A binder for this site must fit a surface that mixes two kinds of chemistry. Small hydrocarbon side chains lie among serines, threonines and a few charged groups, spread over helix, strand and loop. Covering the nonpolar parts releases water, but any polar group buried along the way needs a new hydrogen-bonding partner. The target is the toxin co-regulated pilus biosynthesis protein Q C-terminal domain-containing protein from Oxalobacteraceae, and the binder is a nanobody of 117 residues. All structures and binding outcomes here are computational predictions, and none comes from an assay.

Target sequence: MPPAPVKAAPPPLPTWEILPRDRSVRTALERWTASAGWQLSWELAVDYPVVARTSISGTFETAVEAVAQSLERAEVPVKAVMYRGNRVLRIVAKGSE

Starting nanobody: QVQLVESGGGLVQSGDSLRLSCTASGRTFRINVMGWYRQAPGKRRELVADILGERYPNYADSVKGRFTISRDNTKDTVYLQMNSLKPEDTAVYYCNARNLYRPLDYWGKGTQVTVSS

Here is the predicted structure of the unmutated complex.
Amino acid sequence: MPPAPVKAAPPPLPTWEILPRDRSVRTALERWTASAGWQLSWELAVDYPVVARTSISGTFETAVEAVAQSLERAEVPVKAVMYRGNRVLRIVAKGSE
Amino acid sequence: QVQLVESGGGLVQSGDSLRLSCTASGRTFRINVMGWYRQAPGKRRELVADILGERYPNYADSVKGRFTISRDNTKDTVYLQMNSLKPEDTAVYYCNARNLYRPLDYWGKGTQVTVSS
Repeated sequence: MPPAPVKAAPPPLPTWEILPRDRSVRTALERWTASAGWQLSWELAVDYPVVARTSISGTFETAVEAVAQSLERAEVPVKAVMYRGNRVLRIVAKGSE
Repeated sequence: QVQLVESGGGLVQSGDSLRLSCTASGRTFRINVMGWYRQAPGKRRELVADILGERYPNYADSVKGRFTISRDNTKDTVYLQMNSLKPEDTAVYYCNARNLYRPLDYWGKGTQVTVSS
């Protein structure tokens, strides 16, 4: 660990995009998990169409949390369960755990 | 139906600050993204900043570190704090509200920001 480094701008946080060409949340998360080196377990019977673009700046974990929170008022609200040890992301119905 | 009303634009000098506000009224329950776009004469409308919920802002590179977006869902209001303004920030600023998962997309009429050198 280097001591007191010269003051430099912190590196920019990665950006995680949700794009209409993903067509659904599941597909967007498949793209994200592939990029982040995680495995996705989509455990819902339903999916959510994506109809608008947005970007989330932050860690993969922050981006996943933002998506889950953005669906809190959906007919089937979602919960993201992340296992850091083996890098598995589970997408489950809120309240199933 | 959602209506968006912007305020806070004006004429300022380089280096000054402005704070824009945009209040949503109507059926706002399904809005999950609010934000600001801008359009200068002869240029395309571009994203300045948006915020998902209250906690996940996103900024264009040209404004990072100078602008801060925030949102207060109890007031259905989004704010843009614009510091260290430059002449290239001169544009009409438009409030936008949308949902990522439903075809809901609302725009304000815009507020002029003019930054003189």

Residues are numbered sequentially along each chain, without an antibody numbering scheme. Every swap is in the nanobody, and each mutant is built on the best design so far and compared with it.

At the start, the nanobody touches the target with all three binding loops. In CDR1, the backbone of F29 hydrogen-bonds to target R73. In CDR2, L52 and Y56 lie against the helix running through target T62, A66 and S70, while R55 forms a salt bridge with target E65. In CDR3, R98 and L100 hydrogen-bond to the backbone of the target's V51 to R53 loop, and Y101 sits among target V25, V50, S70 and L71.

The Y101F substitution reduces predicted affinity for the target. The tyrosine in CDR3 does two jobs, laying its ring against nonpolar side chains and hydrogen-bonding to target S70. Phenylalanine keeps the ring but has no hydroxyl, so the bond disappears. Contact with target V50 goes too, as does the contact between nanobody L52 and target I56. The missing bond is a plausible cause, since a covered serine is costly to leave unpaired.

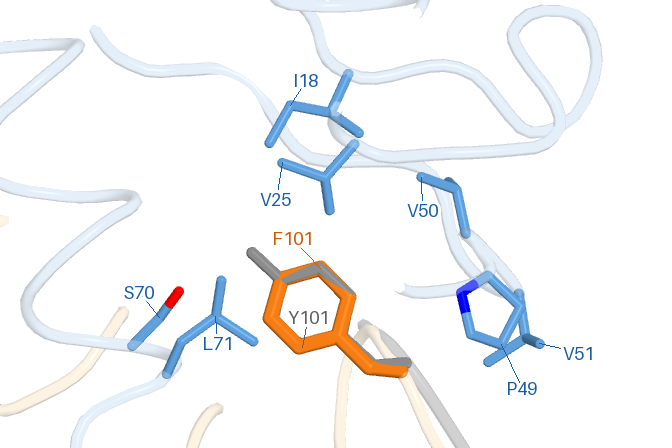
Y101F near target V25, V50, S70 and L71, with the old side chain in gray, the new one in orange and target residues in blue. These views use one predicted model apiece and draw its polar contacts as dashes; a bond that most other predictions lack is treated as absent in the text.

Grafting L52T onto the starting design greatly loosens its predicted grip. This CDR2 leucine spans target I56 on the strand and A66 and S70 on the helix. The threonine mutant has no reliably modelled binding position, so there are no new contacts to inspect. A shorter, more polar side chain probably cannot fill the same space.

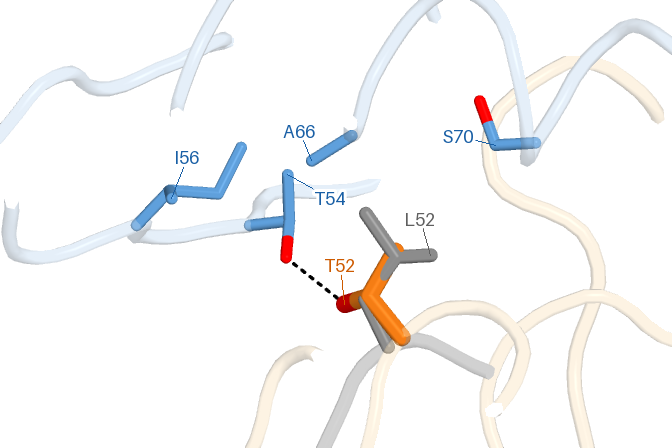
L52T beside target T54, I56, A66 and S70.

R98Y comes out better than the starting design in the prediction. The CDR3 arginine hydrogen-bonds to the backbone of target R53, and tyrosine keeps that bond while adding contact with target A52. The ring may help by offering the alanine a firm nonpolar face, and the swap also removes a positive charge near a target arginine. R98Y is carried forward.

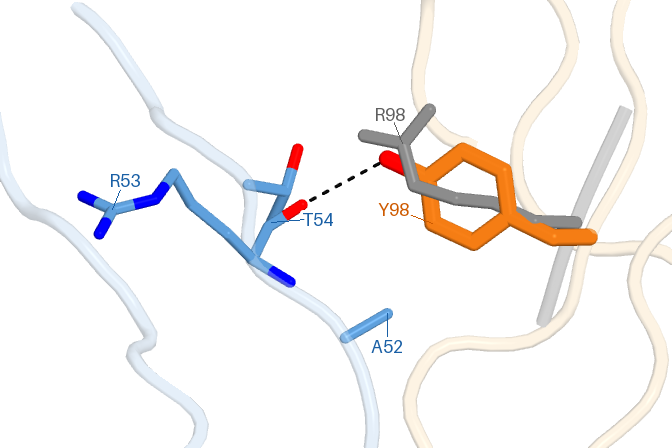
R98Y with target A52, R53 and T54.

With Y98 in place, the Y101F mutant is expected to lose a great deal of affinity. The ring still touches target V25, S70 and L71, but again gives up V50 and the hydrogen bond to S70. The tyrosine nearby at position 98 apparently does not compensate.

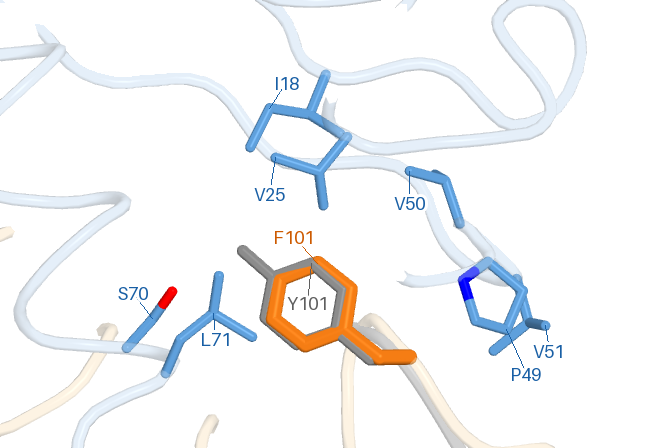
Y101F among target V25, V50, S70 and L71.

The paired substitution F29S/Y101F sharply reduces predicted affinity. In CDR1, F29 now only grazes target R73, and serine makes fuller contact with it. F101 retains all the tyrosine's packing partners, including target V50, but lacks the bond to S70. Nanobody L52 also loses target A66, and nanobody Y56 loses its hydrogen bond to target Q69. Y101F alone is already very costly in this background, so the result says little about F29S.

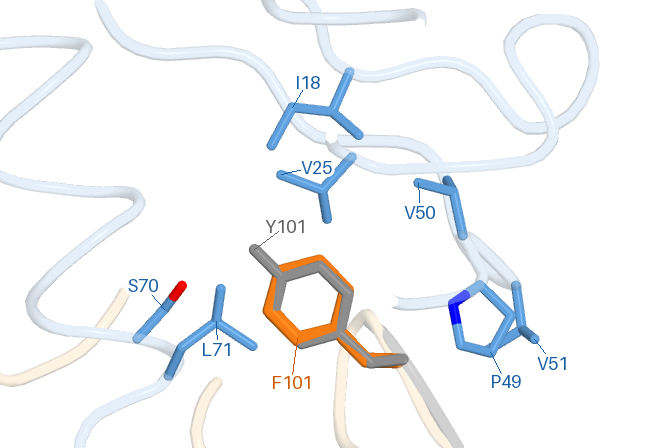
Y101F with target I18, V25, V50, S70 and L71.

Adding D50Q/Y56R to the best design so far severely weakens its modelled hold. Both swaps are in CDR2, where D50 has only marginal contact with target T54, while Y56 rests on target T62, A66 and Q69 and hydrogen-bonds to Q69. No convincing complex emerges for the mutant. Trading a flat ring for a flexible, charged arginine may spoil the fit against the helix, but the effect of D50Q cannot be separated out.

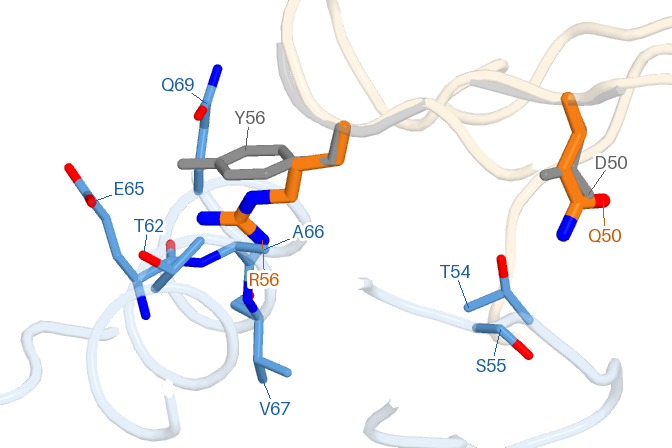
D50Q/Y56R laid onto the earlier design's pose, near target T54, T62, A66 and Q69.

G53L is predicted to bind better than the best design so far. Glycine at this CDR2 position has no side chain and no lasting contact, whereas leucine reaches target Q69 and S70. The neighbours adjust: nanobody N58 gains a hydrogen bond to the backbone of target S55, and nanobody L52 lets go of target A66 and S70. Covering this stretch of helix seems worth the rearrangement, and G53L joins R98Y.

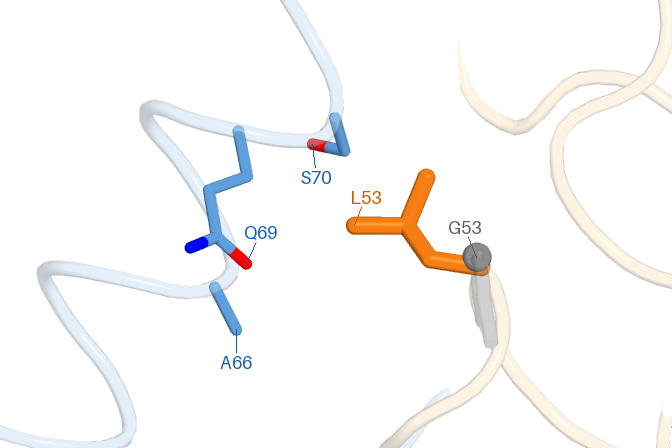
G53L beside target A66, Q69 and S70.

In this new background, the Y101F mutant is expected to lose affinity. This time phenylalanine adds a contact with target V50 while keeping V25, S70 and L71, so fewer packing partners cannot be the explanation. The loss shared by every F101 mutant is the hydrogen bond to target S70, which points to the hydroxyl as the important group.

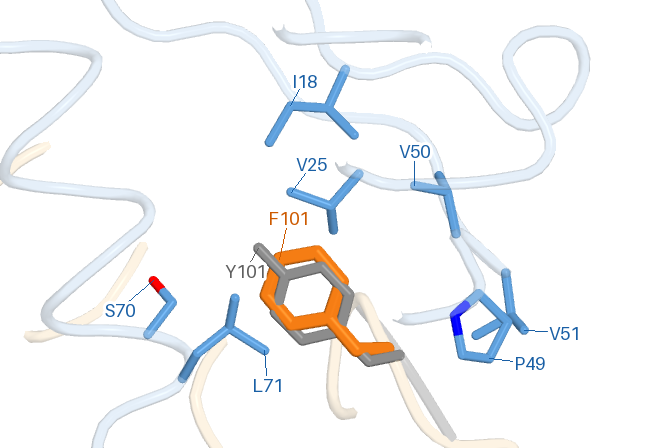
Y101F surrounded by target V25, P49, V50, S70 and L71.

The Y98E substitution lowers predicted affinity. Glutamate scarcely reaches target A52 and drops the hydrogen bond to the backbone of target R53. Two other bonds go as well, from nanobody N32 to the backbone of target S70 and from nanobody N58 to that of target S55. A negative charge near R53 might look attractive, but no salt bridge appears. Arginine and tyrosine can both donate a hydrogen bond, which a carboxylate cannot, and that may be what this backbone needs.

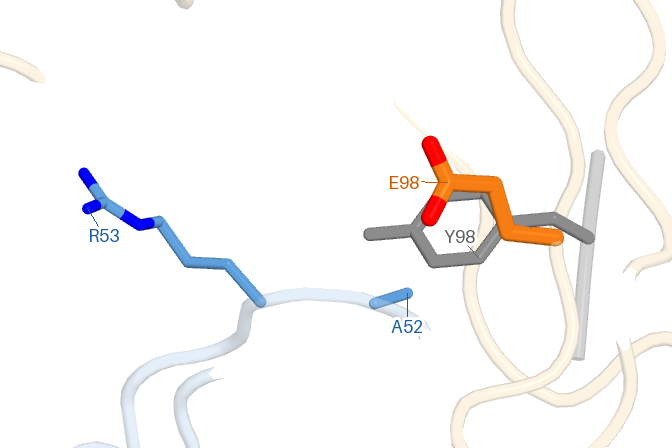
Y98E next to target A52 and R53.

Introducing L53T leaves the predicted grip about the same. Threonine keeps leucine's contacts with target Q69 and S70 and adds a hydrogen bond to Q69, while nanobody L52 regains target S70. The new bond may only repay the cost of taking polar groups out of water. Both side chains appear to suit this spot, and leucine stays.

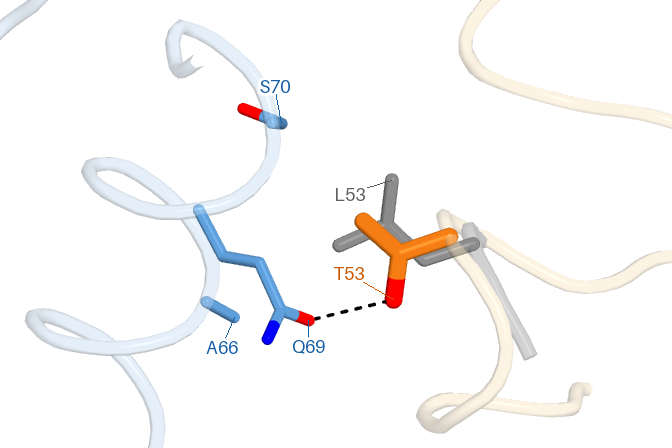
L53T beside target A66, Q69 and S70.

F29L/Y56R fares far worse in the prediction than the best design so far. Beforehand, F29 hardly meets target R73, while Y56 covers target T62 and A66 and bonds to Q69. Afterwards the mutant has no dependable placement on the target. Both mutants containing Y56R end this way, which casts suspicion on the arginine, although it is never tested alone.

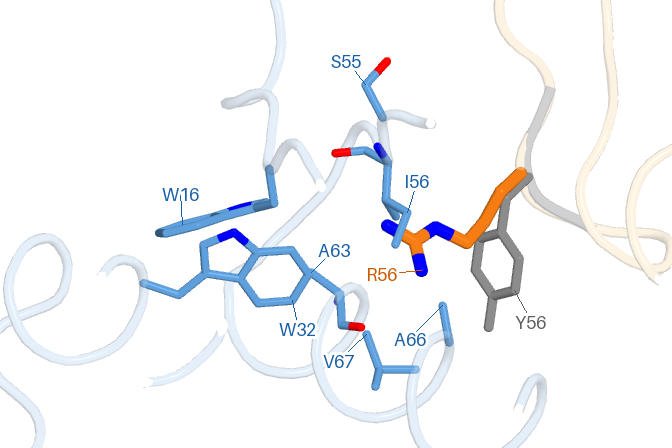
Y56R laid onto the earlier design's pose, near target S55, I56, A63, A66 and V67.

The F29S/N99S mutant is expected to gain affinity. Position 29 only brushes target R73 before and after, and the same holds for position 99 in CDR3 with target V51 and A52. The one added contact is elsewhere, where nanobody N58 settles against target S55. The contacts at the swapped positions do not explain the gain, and neither swap can be credited alone. Both are carried forward.

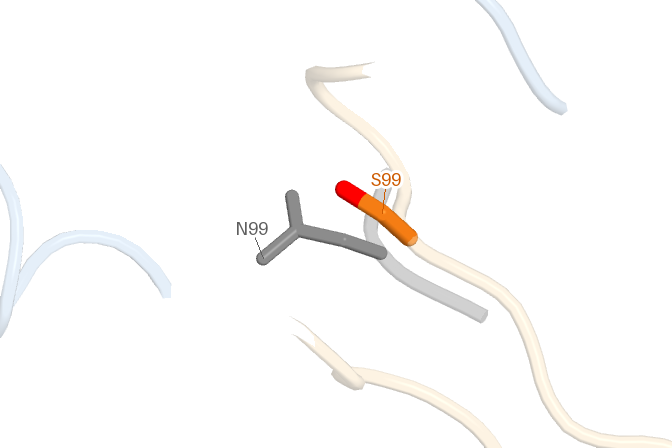
N99S, with no target residue close enough to be drawn.

The V33Q substitution reduces predicted affinity. This CDR1 valine is at the edge of contact with target T54, and the longer glutamine reaches it to form a hydrogen bond. However, nanobody N58 no longer rests against target S55. The new bond may not be worth immobilising a flexible side chain and disturbing the adjacent strand contact.

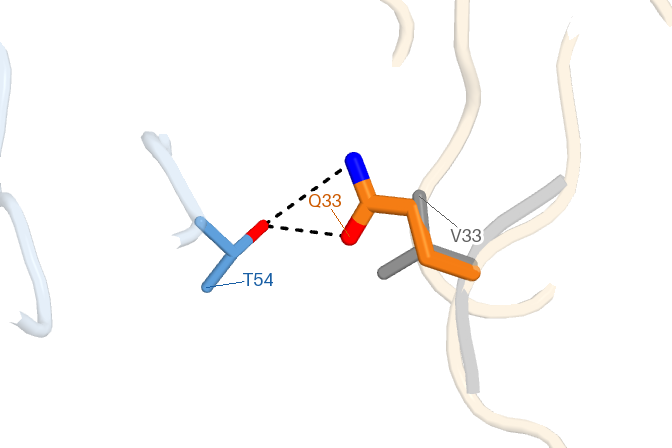
V33Q beside target T54.

Placing N58D on the best design so far loosens its modelled grip. The CDR2 asparagine lies against target S55 and hydrogen-bonds to its backbone, while aspartate keeps only a faint contact. The two are almost the same shape, so the likely cause is the exchange of an amide that donates hydrogen bonds for a charged group that prefers water.

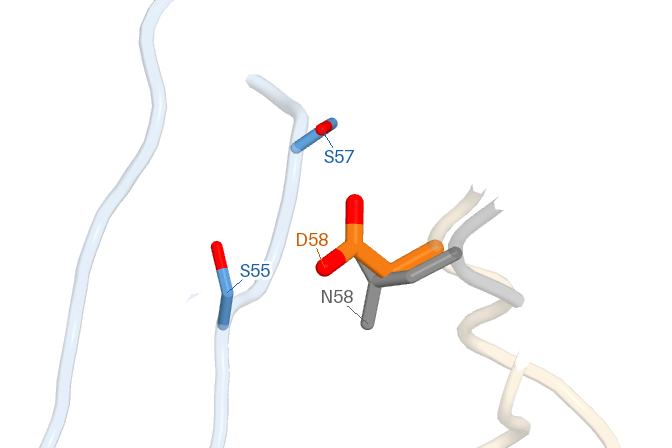
N58D near target S55 and S57.

Y56F/L100F is computed to bind far worse than the best design so far. F56 still covers target I56, T62 and A66, but cannot hydrogen-bond to Q69. In CDR3, L100 lies on target A52 and T54 and pairs its backbone with target V51. F100 instead packs against target I18, T54 and S70, with backbone bonds to both V51 and A52. Around it, nanobody N32 loses its bond to target S70, nanobody L53 loses S70 too, and nanobody Y101 loses target V25. The larger ring may crowd its neighbours, but the missing hydroxyl at position 56 could also be responsible.

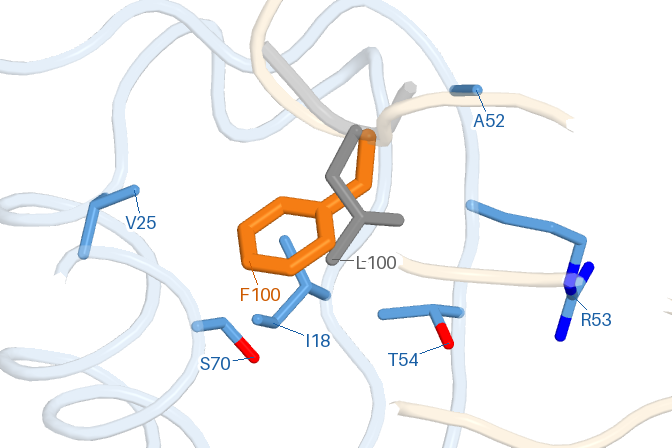
L100F among target I18, V25, A52, T54 and S70.

The L52Y/L100I mutant is expected to lose much of its affinity. Nanobody L52 had been touching target I56, and nanobody L100 had been bonding to target V51 and resting on A52 and T54. With the swaps, no trustworthy bound arrangement is found. Tyrosine may be too bulky at 52, or isoleucine's branch next to the backbone may hinder pairing at 100, and this mutant cannot distinguish the two.

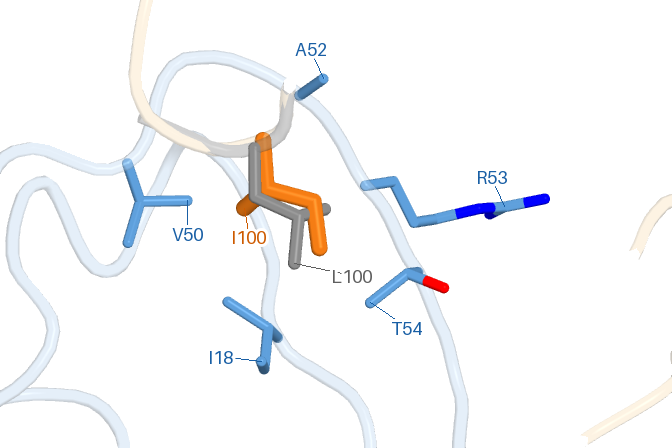
L100I near target I18, V50, A52, R53 and T54.

The best design overall carries F29S/G53L/R98Y/N99S. It is predicted to bind far better than the starting nanobody, and its interface is modelled with confidence.

Final nanobody: QVQLVESGGGLVQSGDSLRLSCTASGRTSRINVMGWYRQAPGKRRELVADILLERYPNYADSVKGRFTISRDNTKDTVYLQMNSLKPEDTAVYYCNAYSLYRPLDYWGKGTQVTVSS

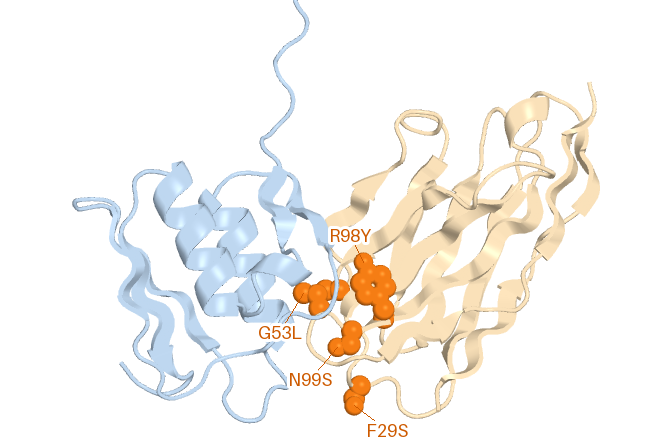
The whole final complex, with the target in pale blue, the nanobody in pale orange and side chains that differ from the start as orange spheres.

The predictions favor a binder that covers the target's nonpolar patches while pairing the polar groups beside them. In CDR3, that means tyrosine at 101, with its ring against target V25 and L71 and its hydroxyl on target S70, and tyrosine at 98, lying on target A52 and bonding to the backbone of R53. Leucine at 100 completes this loop's hold through backbone pairing with target V51.

In CDR2, they favor leucine at 52 against target I56, leucine or threonine at 53 over target Q69 and S70, and asparagine at 58 for the backbone of target S55. Nanobody Y56 on the helix, the salt bridge from nanobody R55 to target E65, and the bond from nanobody N32 to the backbone of target S70 complete the interface, though none is tested by a single swap. Serines at nanobody positions 29 and 99 are favored as a pair.

The predictions argue against removing the hydroxyl at nanobody position 101, putting acidic residues at 58 or 98, and using threonine at 52 or glutamine at 33. Replacing nanobody Y56 or L100 also looks risky, although that evidence comes only from paired swaps.